# Reading a minibinder interface, one variant at a time

Our target is the PTS system mannose/fructose/N-acetylgalactosamine-transporter subunit IIB from the Terrabacteria group, and the sequence shown may be a single domain of it.

Target sequence: MIVQVRLDERLIHGEVTTKWLSHLKATHIVVVNDAMANDKFQRNLLKMSVPTNYKCLILSVEKAIDILNDTRSEKLAIFVVVRNPQDLLTLVENVPSINEVNIANFGYLVKADVENKTMINRCLSLDEDDIRCIRLVQEKVPNNYHQVLSDTQKINIKI

Starting binder, an 85-residue minibinder: GDEEKEEIRKKLKKMSKKELEKLAKKILKELEESNKFLEDYGEADEEIIEQVKGLVKAIGEDLSKEEAVEKLLNYPGMSPELFNL

Modelled complex:
Amino acid sequence: MIVQVRLDERLIHGEVTTKWLSHLKATHIVVVNDAMANDKFQRNLLKMSVPTNYKCLILSVEKAIDILNDTRSEKLAIFVVVRNPQDLLTLVENVPSINEVNIANFGYLVKADVENKTMINRCLSLDEDDIRCIRLVQEKVPNNYHQVLSDTQKINIKI
Amino acid sequence: GDEEKEEIRKKLKKMSKKELEKLAKKILKELEESNKFLEDYGEADEEIIEQVKGLVKAIGEDLSKEEAVEKLLNYPGMSPELFNL
């Protein structure tokens, strides 16, 4: 079962990620990013930042769709993390079992230098295409929210 | 959170070492099944399985009940559902 899909441009972020894994009672973390999946060195660095008692997978978008749609994945507790709104939309469109999305962080690292962005808050700075993708995600997944830390309130965010 | 974890600790402390070993074997079986599935995608990983195999063996041999409870409590998928043995 996919316990949450999180939009977080940092992917794995130290103690924040570990606290989320514990809070969600996840057994598996799946990082979905084509660039990371194709870079053995970066993939190993990301895996080393997760405690070894969790299963950490660093997957391309296509491979993640295949694994997450395999019925054998249903008995796992899977925490999914994506870097950008475009990949988030692709997962939501192709993985019907996604029923909870956390729109946590984007736009201050990956697209830091991009102009003509809407600053939603301190965690979300979105260009027009980011906004388009997130709106489509919110339409498809009614259980969506903004929650950066696992011990803070979920915020209903209207993009 | 801390309250759920403390509830689980109390349940584990009531179990015998034989029951704790059976719980660890159930966890191992679930990990082996998931690893077999992930093998089809080239994503198998034996590290977690070897850790839990070691725990099963230690509980059956020299590991104290107190140590077994703490190791199982810290298993990341530990939840009330696992007590349906």

Every structure here is a computed model, and every effect on binding comes from a computed score of the interface; nothing has been measured at the bench.

## Helix 2 beside the target's Lys75 and Leu76

The first variant carries I27V/E33I, two mutations on the binder's helix 2. Their combined effect on binding, judged against the parent sequence, is predicted to be neutral. In the parent, binder Glu33 forms a salt bridge with target Lys75, and Ile33 has no charge with which to replace it. Residue 27 has no steady contact with the target as either Ile or Val. Elsewhere, the backbone of binder Asn74 gains a hydrogen bond to target Asn53, while binder Glu47 stops packing against target Thr52. Perhaps the Lys75 salt bridge contributes little, though the other changes could be masking a cost. The parent sequence stays as it is.

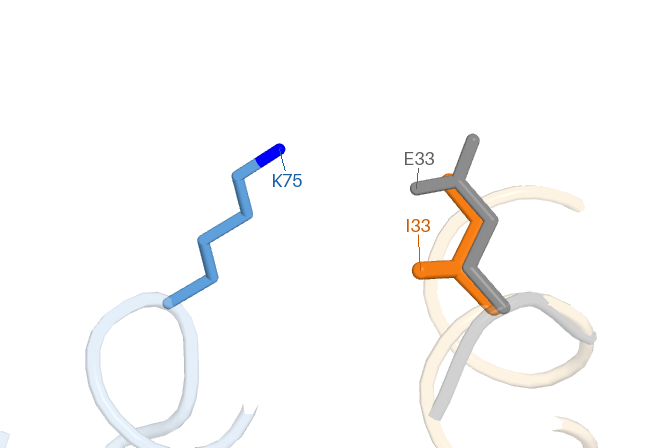
Close-up of E33I with target residue Lys75; the old side chain is gray, the new one orange and the target blue. Only one of the repeated predictions is pictured each time, with dashes for its possible hydrogen bonds; some don't hold up in repeat predictions, and the text doesn't count them.

Next comes S34A, immediately after Glu33 on the same helix. It seems to leave affinity intact, at least as modelled. Binder Ser34 rests against target Leu76, and so does Ala34. The one listed loss is nearby, where binder Leu38 no longer packs on target Lys55. A plausible reading is that two small side chains fill this spot about equally well, and that the serine hydroxyl isn't doing much here. We keep the parent, serine included.

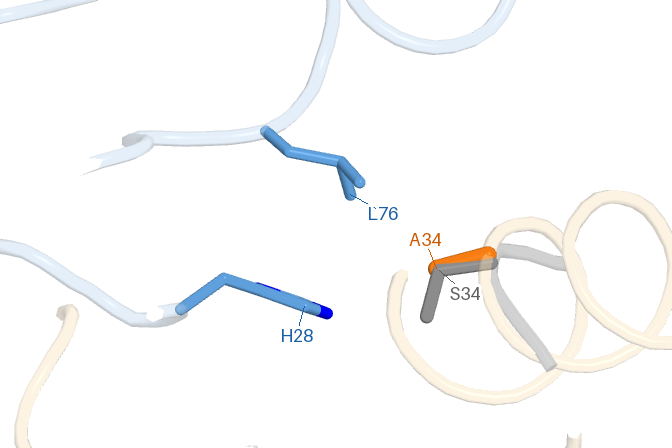
Close-up of S34A, with target residues His28 and Leu76 drawn.

## Phe37, Leu38 and Tyr41 on helix 2

Now F37Q, still on helix 2. F37Q vs. the parent sequence, predicted binding: a large advantage to the parent. Binder Phe37 packs against four target residues, Asp70, Arg72, Ser73 and Leu76. With Gln37 the model no longer settles on a trustworthy placement for the binder, so we have no new contacts to compare. The likely problem is that glutamine is polar and has no aromatic ring, so it makes a poor substitute for phenylalanine's broad packing surface. The parent goes forward unchanged.

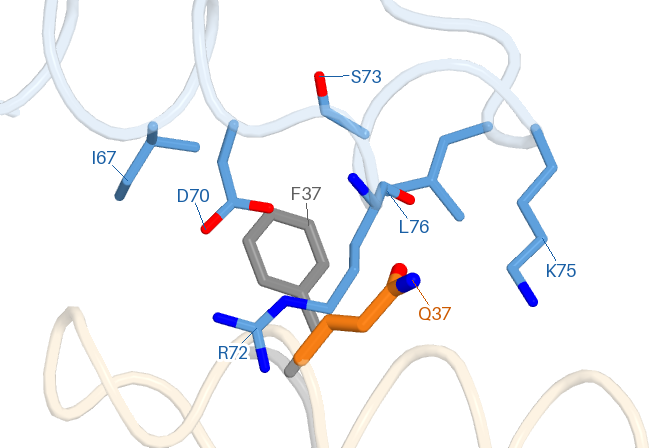
Close-up of F37Q, with the variant laid onto the earlier design's pose and target residues Ile67, Asp70, Arg72, Ser73, Lys75 and Leu76 drawn.

The next variant joins E4R, in the N-terminal loop, to L38Q, on helix 2. As for E4R/L38Q on this binder, it is predicted to bind the target far more loosely. In the parent, Glu4 forms a salt bridge with target Lys25, and Leu38 packs on target Lys55 and Leu57. Neither new side chain can be placed with confidence. Arginine would bring positive charge towards a lysine, and glutamine would put a polar group where a greasy one sat. Either change could hurt, and the pair can't tell us which one does. Both are dropped.

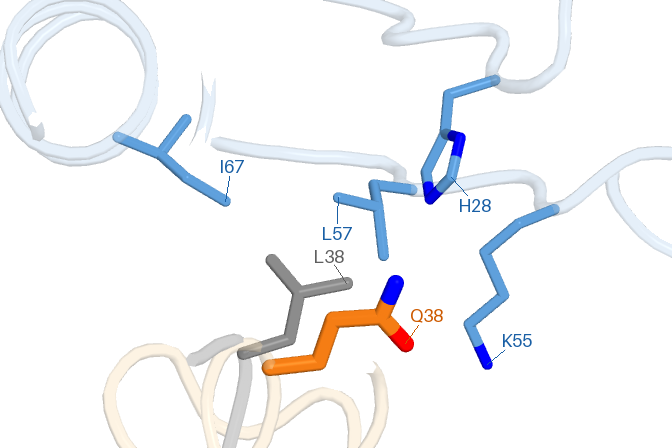
Close-up of L38Q, with target residues His28, Lys55, Leu57 and Ile67 drawn.

One turn further along helix 2 we reach Y41R. The effect of Y41R on binding, judged against the parent sequence, is a large predicted reduction. Tyr41 is busy in the parent: it packs on target Asp66, Ile67 and Asp70, hydrogen-bonds to Asp70, and uses its backbone for a hydrogen bond to target Lys63. Once arginine replaces it, the model offers no dependable pose. You might expect a positive charge to enjoy those two aspartates, but the prediction suggests that it doesn't make up for the lost aromatic side chain. Tyr41 remains in the parent.

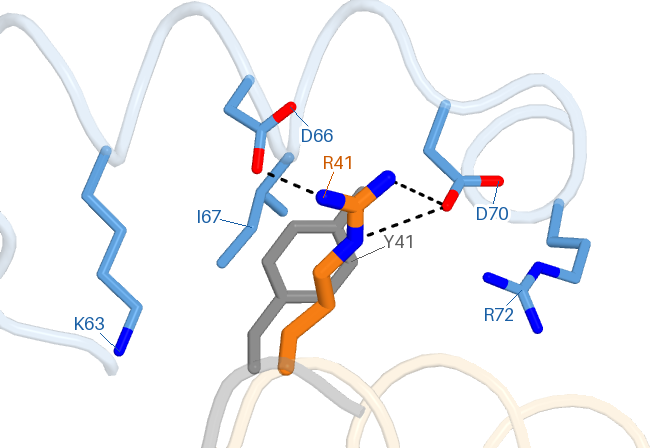
Close-up of Y41R, with target residues Lys63, Asp66, Ile67, Asp70 and Arg72 drawn.

## The N-terminal loop, helix 2 and the target's Lys25

We return to two positions already visited, with E4F in the N-terminal loop and E33A on helix 2. Together, E4F/E33A seem to enhance affinity, by a plain margin in the prediction. Glu4's salt bridge with target Lys25 gives way to Phe4 packing on that same lysine, while Ala33 gives up the salt bridge to Lys75. The whole pose shifts as well. Binder Leu38 moves from Lys55 towards target Ile67, Pro80 now packs on Lys25, and Asn74 gains a backbone hydrogen bond to target Thr52. Glu43 loses its backbone bond to Lys55 and its packing on Leu57. An aromatic ring can lie well against a lysine's long carbon chain, which may help, but the two mutations can't be separated. Both are carried into the new parent sequence.

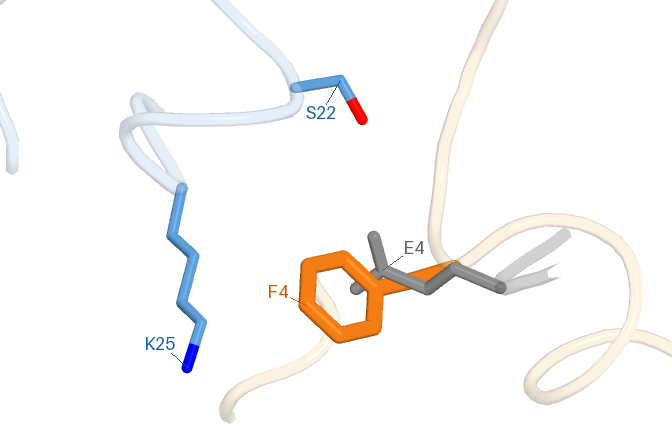
Close-up of E4F, with the old binder laid onto the new pose and target residues Ser22 and Lys25 drawn.

On this new parent we try E19D, near the start of helix 2. E19D vs. the parent sequence, predicted binding: a tie. Neither Glu19 nor Asp19 has any steady contact with the target. The mutation keeps the negative charge and only shortens the side chain, so a neutral result is easy to accept. The parent keeps Glu19.

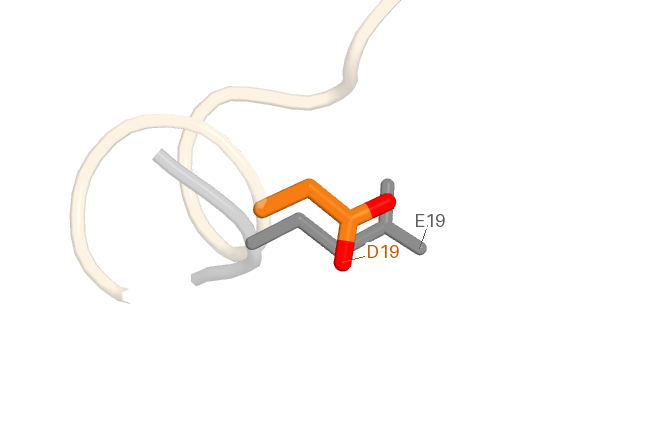
Close-up of E19D, where no target residue is close enough to be drawn.

The next variant pairs E3V, in the N-terminal loop, with F37Q on helix 2. As for E3V/F37Q on this binder, the prediction is much looser binding to the target. In the current parent, the backbone of Glu3 hydrogen-bonds to target Ser22, and Phe37 packs on Ile67, Asp70, Arg72 and Ser73. The variant's pose is too uncertain to read. F37Q alone was already predicted to be very costly in the original background, so it could account for this result by itself; what E3V adds, we can't say. The parent stands.

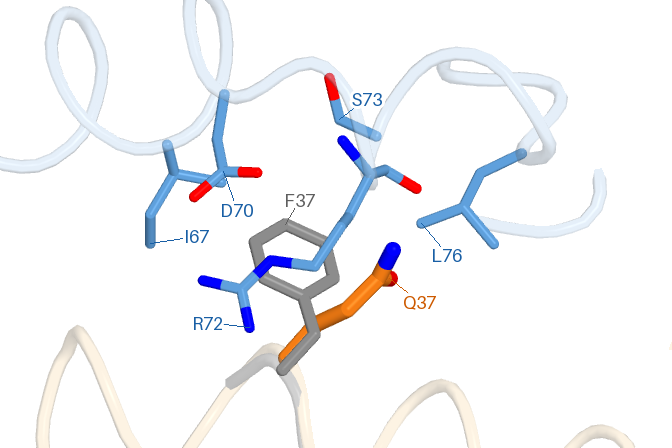
Close-up of F37Q, with the variant laid onto the earlier design's pose and target residues Ile67, Asp70, Arg72, Ser73 and Leu76 drawn.

Back to position 27 on helix 2, this time with I27L. The effect of I27L on binding, judged against the parent sequence, is a predicted improvement, and a plain one. Yet neither Ile27 nor Leu27 has steady contact with the target. The only recorded gain is at a distance, where binder Glu81 now packs on target Lys25. The contacts don't really explain the benefit; an indirect effect through the binder's own packing is possible, but that is a guess. Leu27 joins the parent sequence.

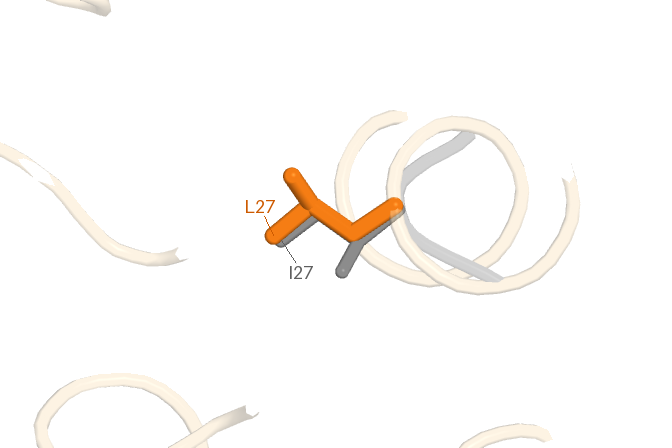
Close-up of I27L, where no target residue is close enough to be drawn.

## Helix 2 and helix 3

Here S34D, on helix 2, comes with I48V, on helix 3. S34D/I48V seem to enhance affinity, again plainly in the model. Ser34 makes only marginal contact with target His28 and Leu76 in this parent, whereas Asp34 hydrogen-bonds to His28. Residue 48 has no steady target contact before or after. There are losses too: Phe4 no longer packs on target Ser22, and Asp45 gives up its salt bridge with Lys55. The new polar contact with histidine may be what helps, but I48V came along with it, so the credit stays shared. Both mutations enter the parent.

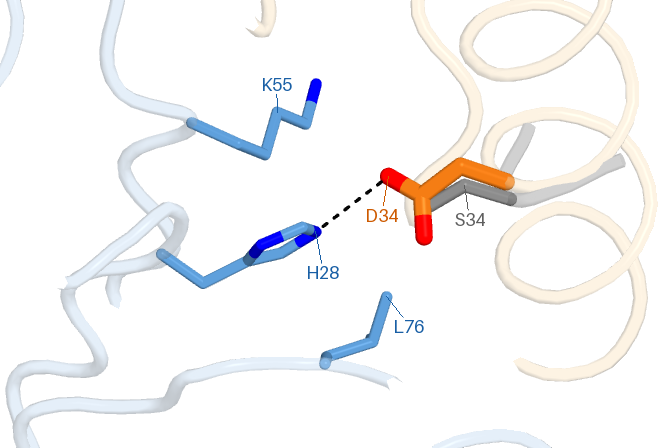
Close-up of S34D, with target residues His28, Lys55 and Leu76 drawn.

## Helix 2, the loop after it, and helix 4

Now F37Y/Y41E, two mutations on helix 2. F37Y/Y41E vs. the parent sequence, predicted binding: a large advantage to the parent. Phe37 packs on Asp70, Arg72 and Ser73, and Tyr41 still has its packing, its hydrogen bond to Asp70 and its backbone bond to Lys63. The variant gives no reliable pose. Position 37 stays aromatic, but position 41 loses its ring, as it did in Y41R, and that shared loss is a reasonable suspect. F37Y's own effect remains unknown. Neither mutation is kept.

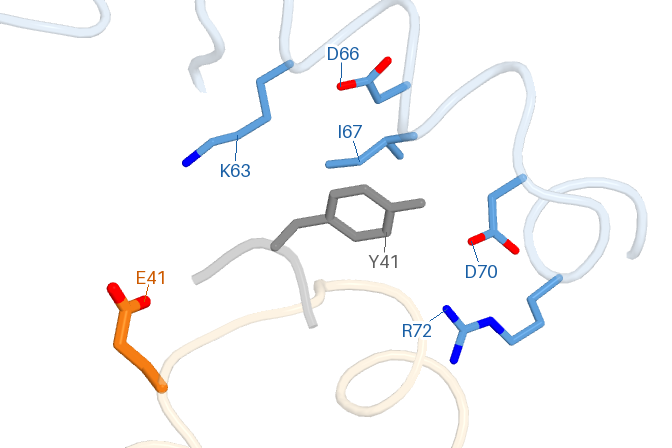
Close-up of Y41E, with the variant laid onto the earlier design's pose and target residues Lys63, Asp66, Ile67, Asp70 and Arg72 drawn.

Next, E43H, in the loop after helix 2, is paired with N74H on helix 4. As for E43H/N74H on this binder, it is predicted to bind the target far more loosely. Glu43 packs on target Leu59 and Lys63 and forms a salt bridge with Lys63. His43 packs on Leu57 and Leu59, but the salt bridge is gone. His74 keeps the backbone bond to target Thr52 and loses the backbone pairing with Asn53. Phe37 even gains packing on Leu76. Losing the negative charge opposite Lys63 probably matters, though N74H may share the blame. The parent is retained.

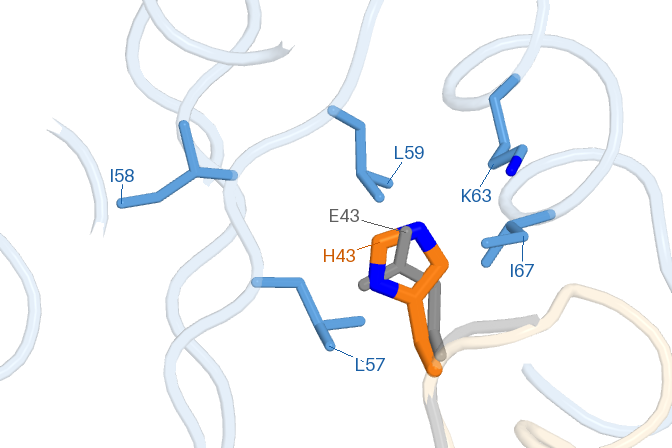
Close-up of E43H, with target residues Leu57, Ile58, Leu59, Lys63 and Ile67 drawn.

## The C-terminal loop

We move to Y75Q/M78H, both in the C-terminal loop. The effect of Y75Q/M78H on binding, judged against the parent sequence, is predicted to be neutral. Tyr75 has only light contact with target Thr52 and Asn53, and Gln75 has the same. Met78 loses its backbone hydrogen bond to Asn53, and His78 just reaches Thr27. Backbone bonds from Asn74 and Gly77 to Asn53, and from Leu85 to Lys25, also disappear. Meanwhile, Asp2 gains contacts with Thr18 and Tyr54, and Phe4 gains a backbone bond to Ser22. These gains may offset the losses. The parent doesn't change.

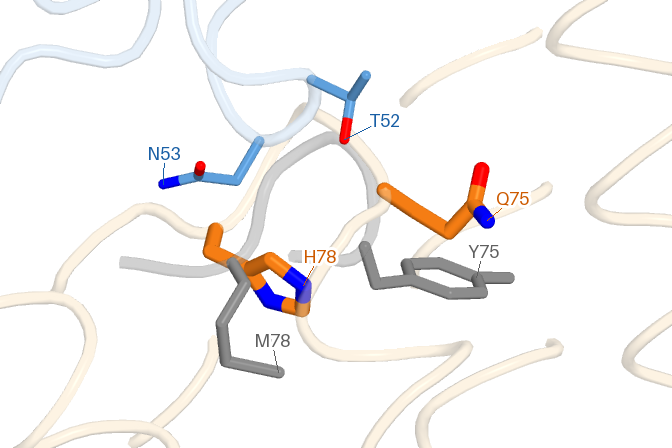
Close-up of Y75Q and M78H, with target residues Thr52 and Asn53 drawn.

A little further along the same loop sits E81F. E81F seems to diminish affinity, and the predicted drop is large. Glu81 packs on target Lys25 and forms a salt bridge with it; Phe81 leaves that lysine and only grazes Leu76. Tyr41 loses its packing on Asp70, and Gly77 and Met78 lose their backbone bonds to Asn53. The simplest inference is that this spot needs the negative charge that phenylalanine lacks. Glu81 stays.

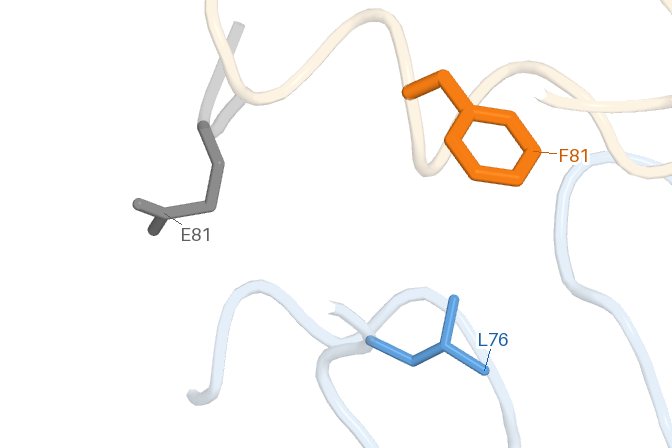
Close-up of E81F, with the old binder laid onto the new pose and target residue Leu76 drawn.

## The N-terminal loop and the loop after helix 2

This variant combines D2G, in the N-terminal loop, with D45E, in the loop after helix 2. D2G/D45E vs. the parent sequence, predicted binding: a plain advantage to the parent. Glu45 actually gains salt bridges, to target Lys47 and Lys55, where Asp45 had only a slight contact with Lys55. Residue 2 touches the target lightly either way. But Phe4 and Pro80 both lose their packing on Lys25, and that loss may outweigh the new charge pairs. Neither mutation is adopted.

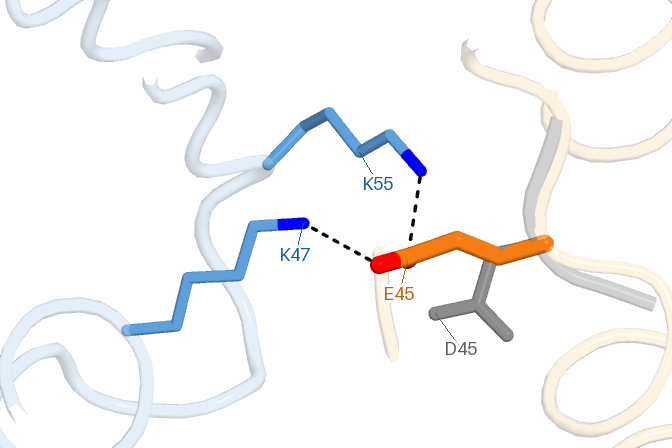
Close-up of D45E, with target residues Lys47 and Lys55 drawn.

## The whole complex

The overall best is therefore the parent that carries E4F/I27L/E33A/S34D/I48V, predicted to bind far better than the starting binder.

Final binder: GDEFKEEIRKKLKKMSKKELEKLAKKLLKELEADNKFLEDYGEADEEVIEQVKGLVKAIGEDLSKEEAVEKLLNYPGMSPELFNL

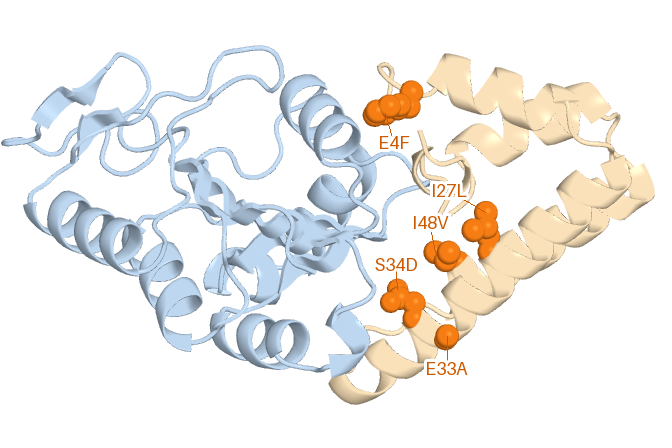
The whole final complex, with the target pale blue, the binder pale orange, and the side chains that differ from the start shown as orange spheres.

## What this target wants from a binder

The predictions favor a helix 2 that presents aromatic side chains to the target's Asp66–Ser73 stretch. Phe37 and Tyr41 carry that contact. Gln at 37 and Arg at 41 are each predicted to be very costly alone, so avoid replacing those rings with polar or charged chains. Tyr at 37 is untested by itself. Leu38, against target Leu57, probably should stay greasy, although L38Q was only seen together with E4R.

Around the target's lysines, the right side chain depends on the position. Glu81 should keep its negative charge for Lys25, since Phe is predicted to fail there on its own. At position 4, Phe packing on that same lysine looks favorable, with E33A sharing the credit. Glu43 opposite Lys63 seems worth keeping, with the caveat that N74H accompanied its loss. An extra salt bridge isn't automatically a gain, as D2G/D45E suggests.

Near His28, Asp34 offers a hydrogen bond and looks favorable alongside I48V, while Ser and Ala at 34 score alike. Leu27 is predicted to help without touching the target, for reasons the contacts don't show. Positions 19, 75 and 78 appear tolerant of the changes tried, the last two only as a pair.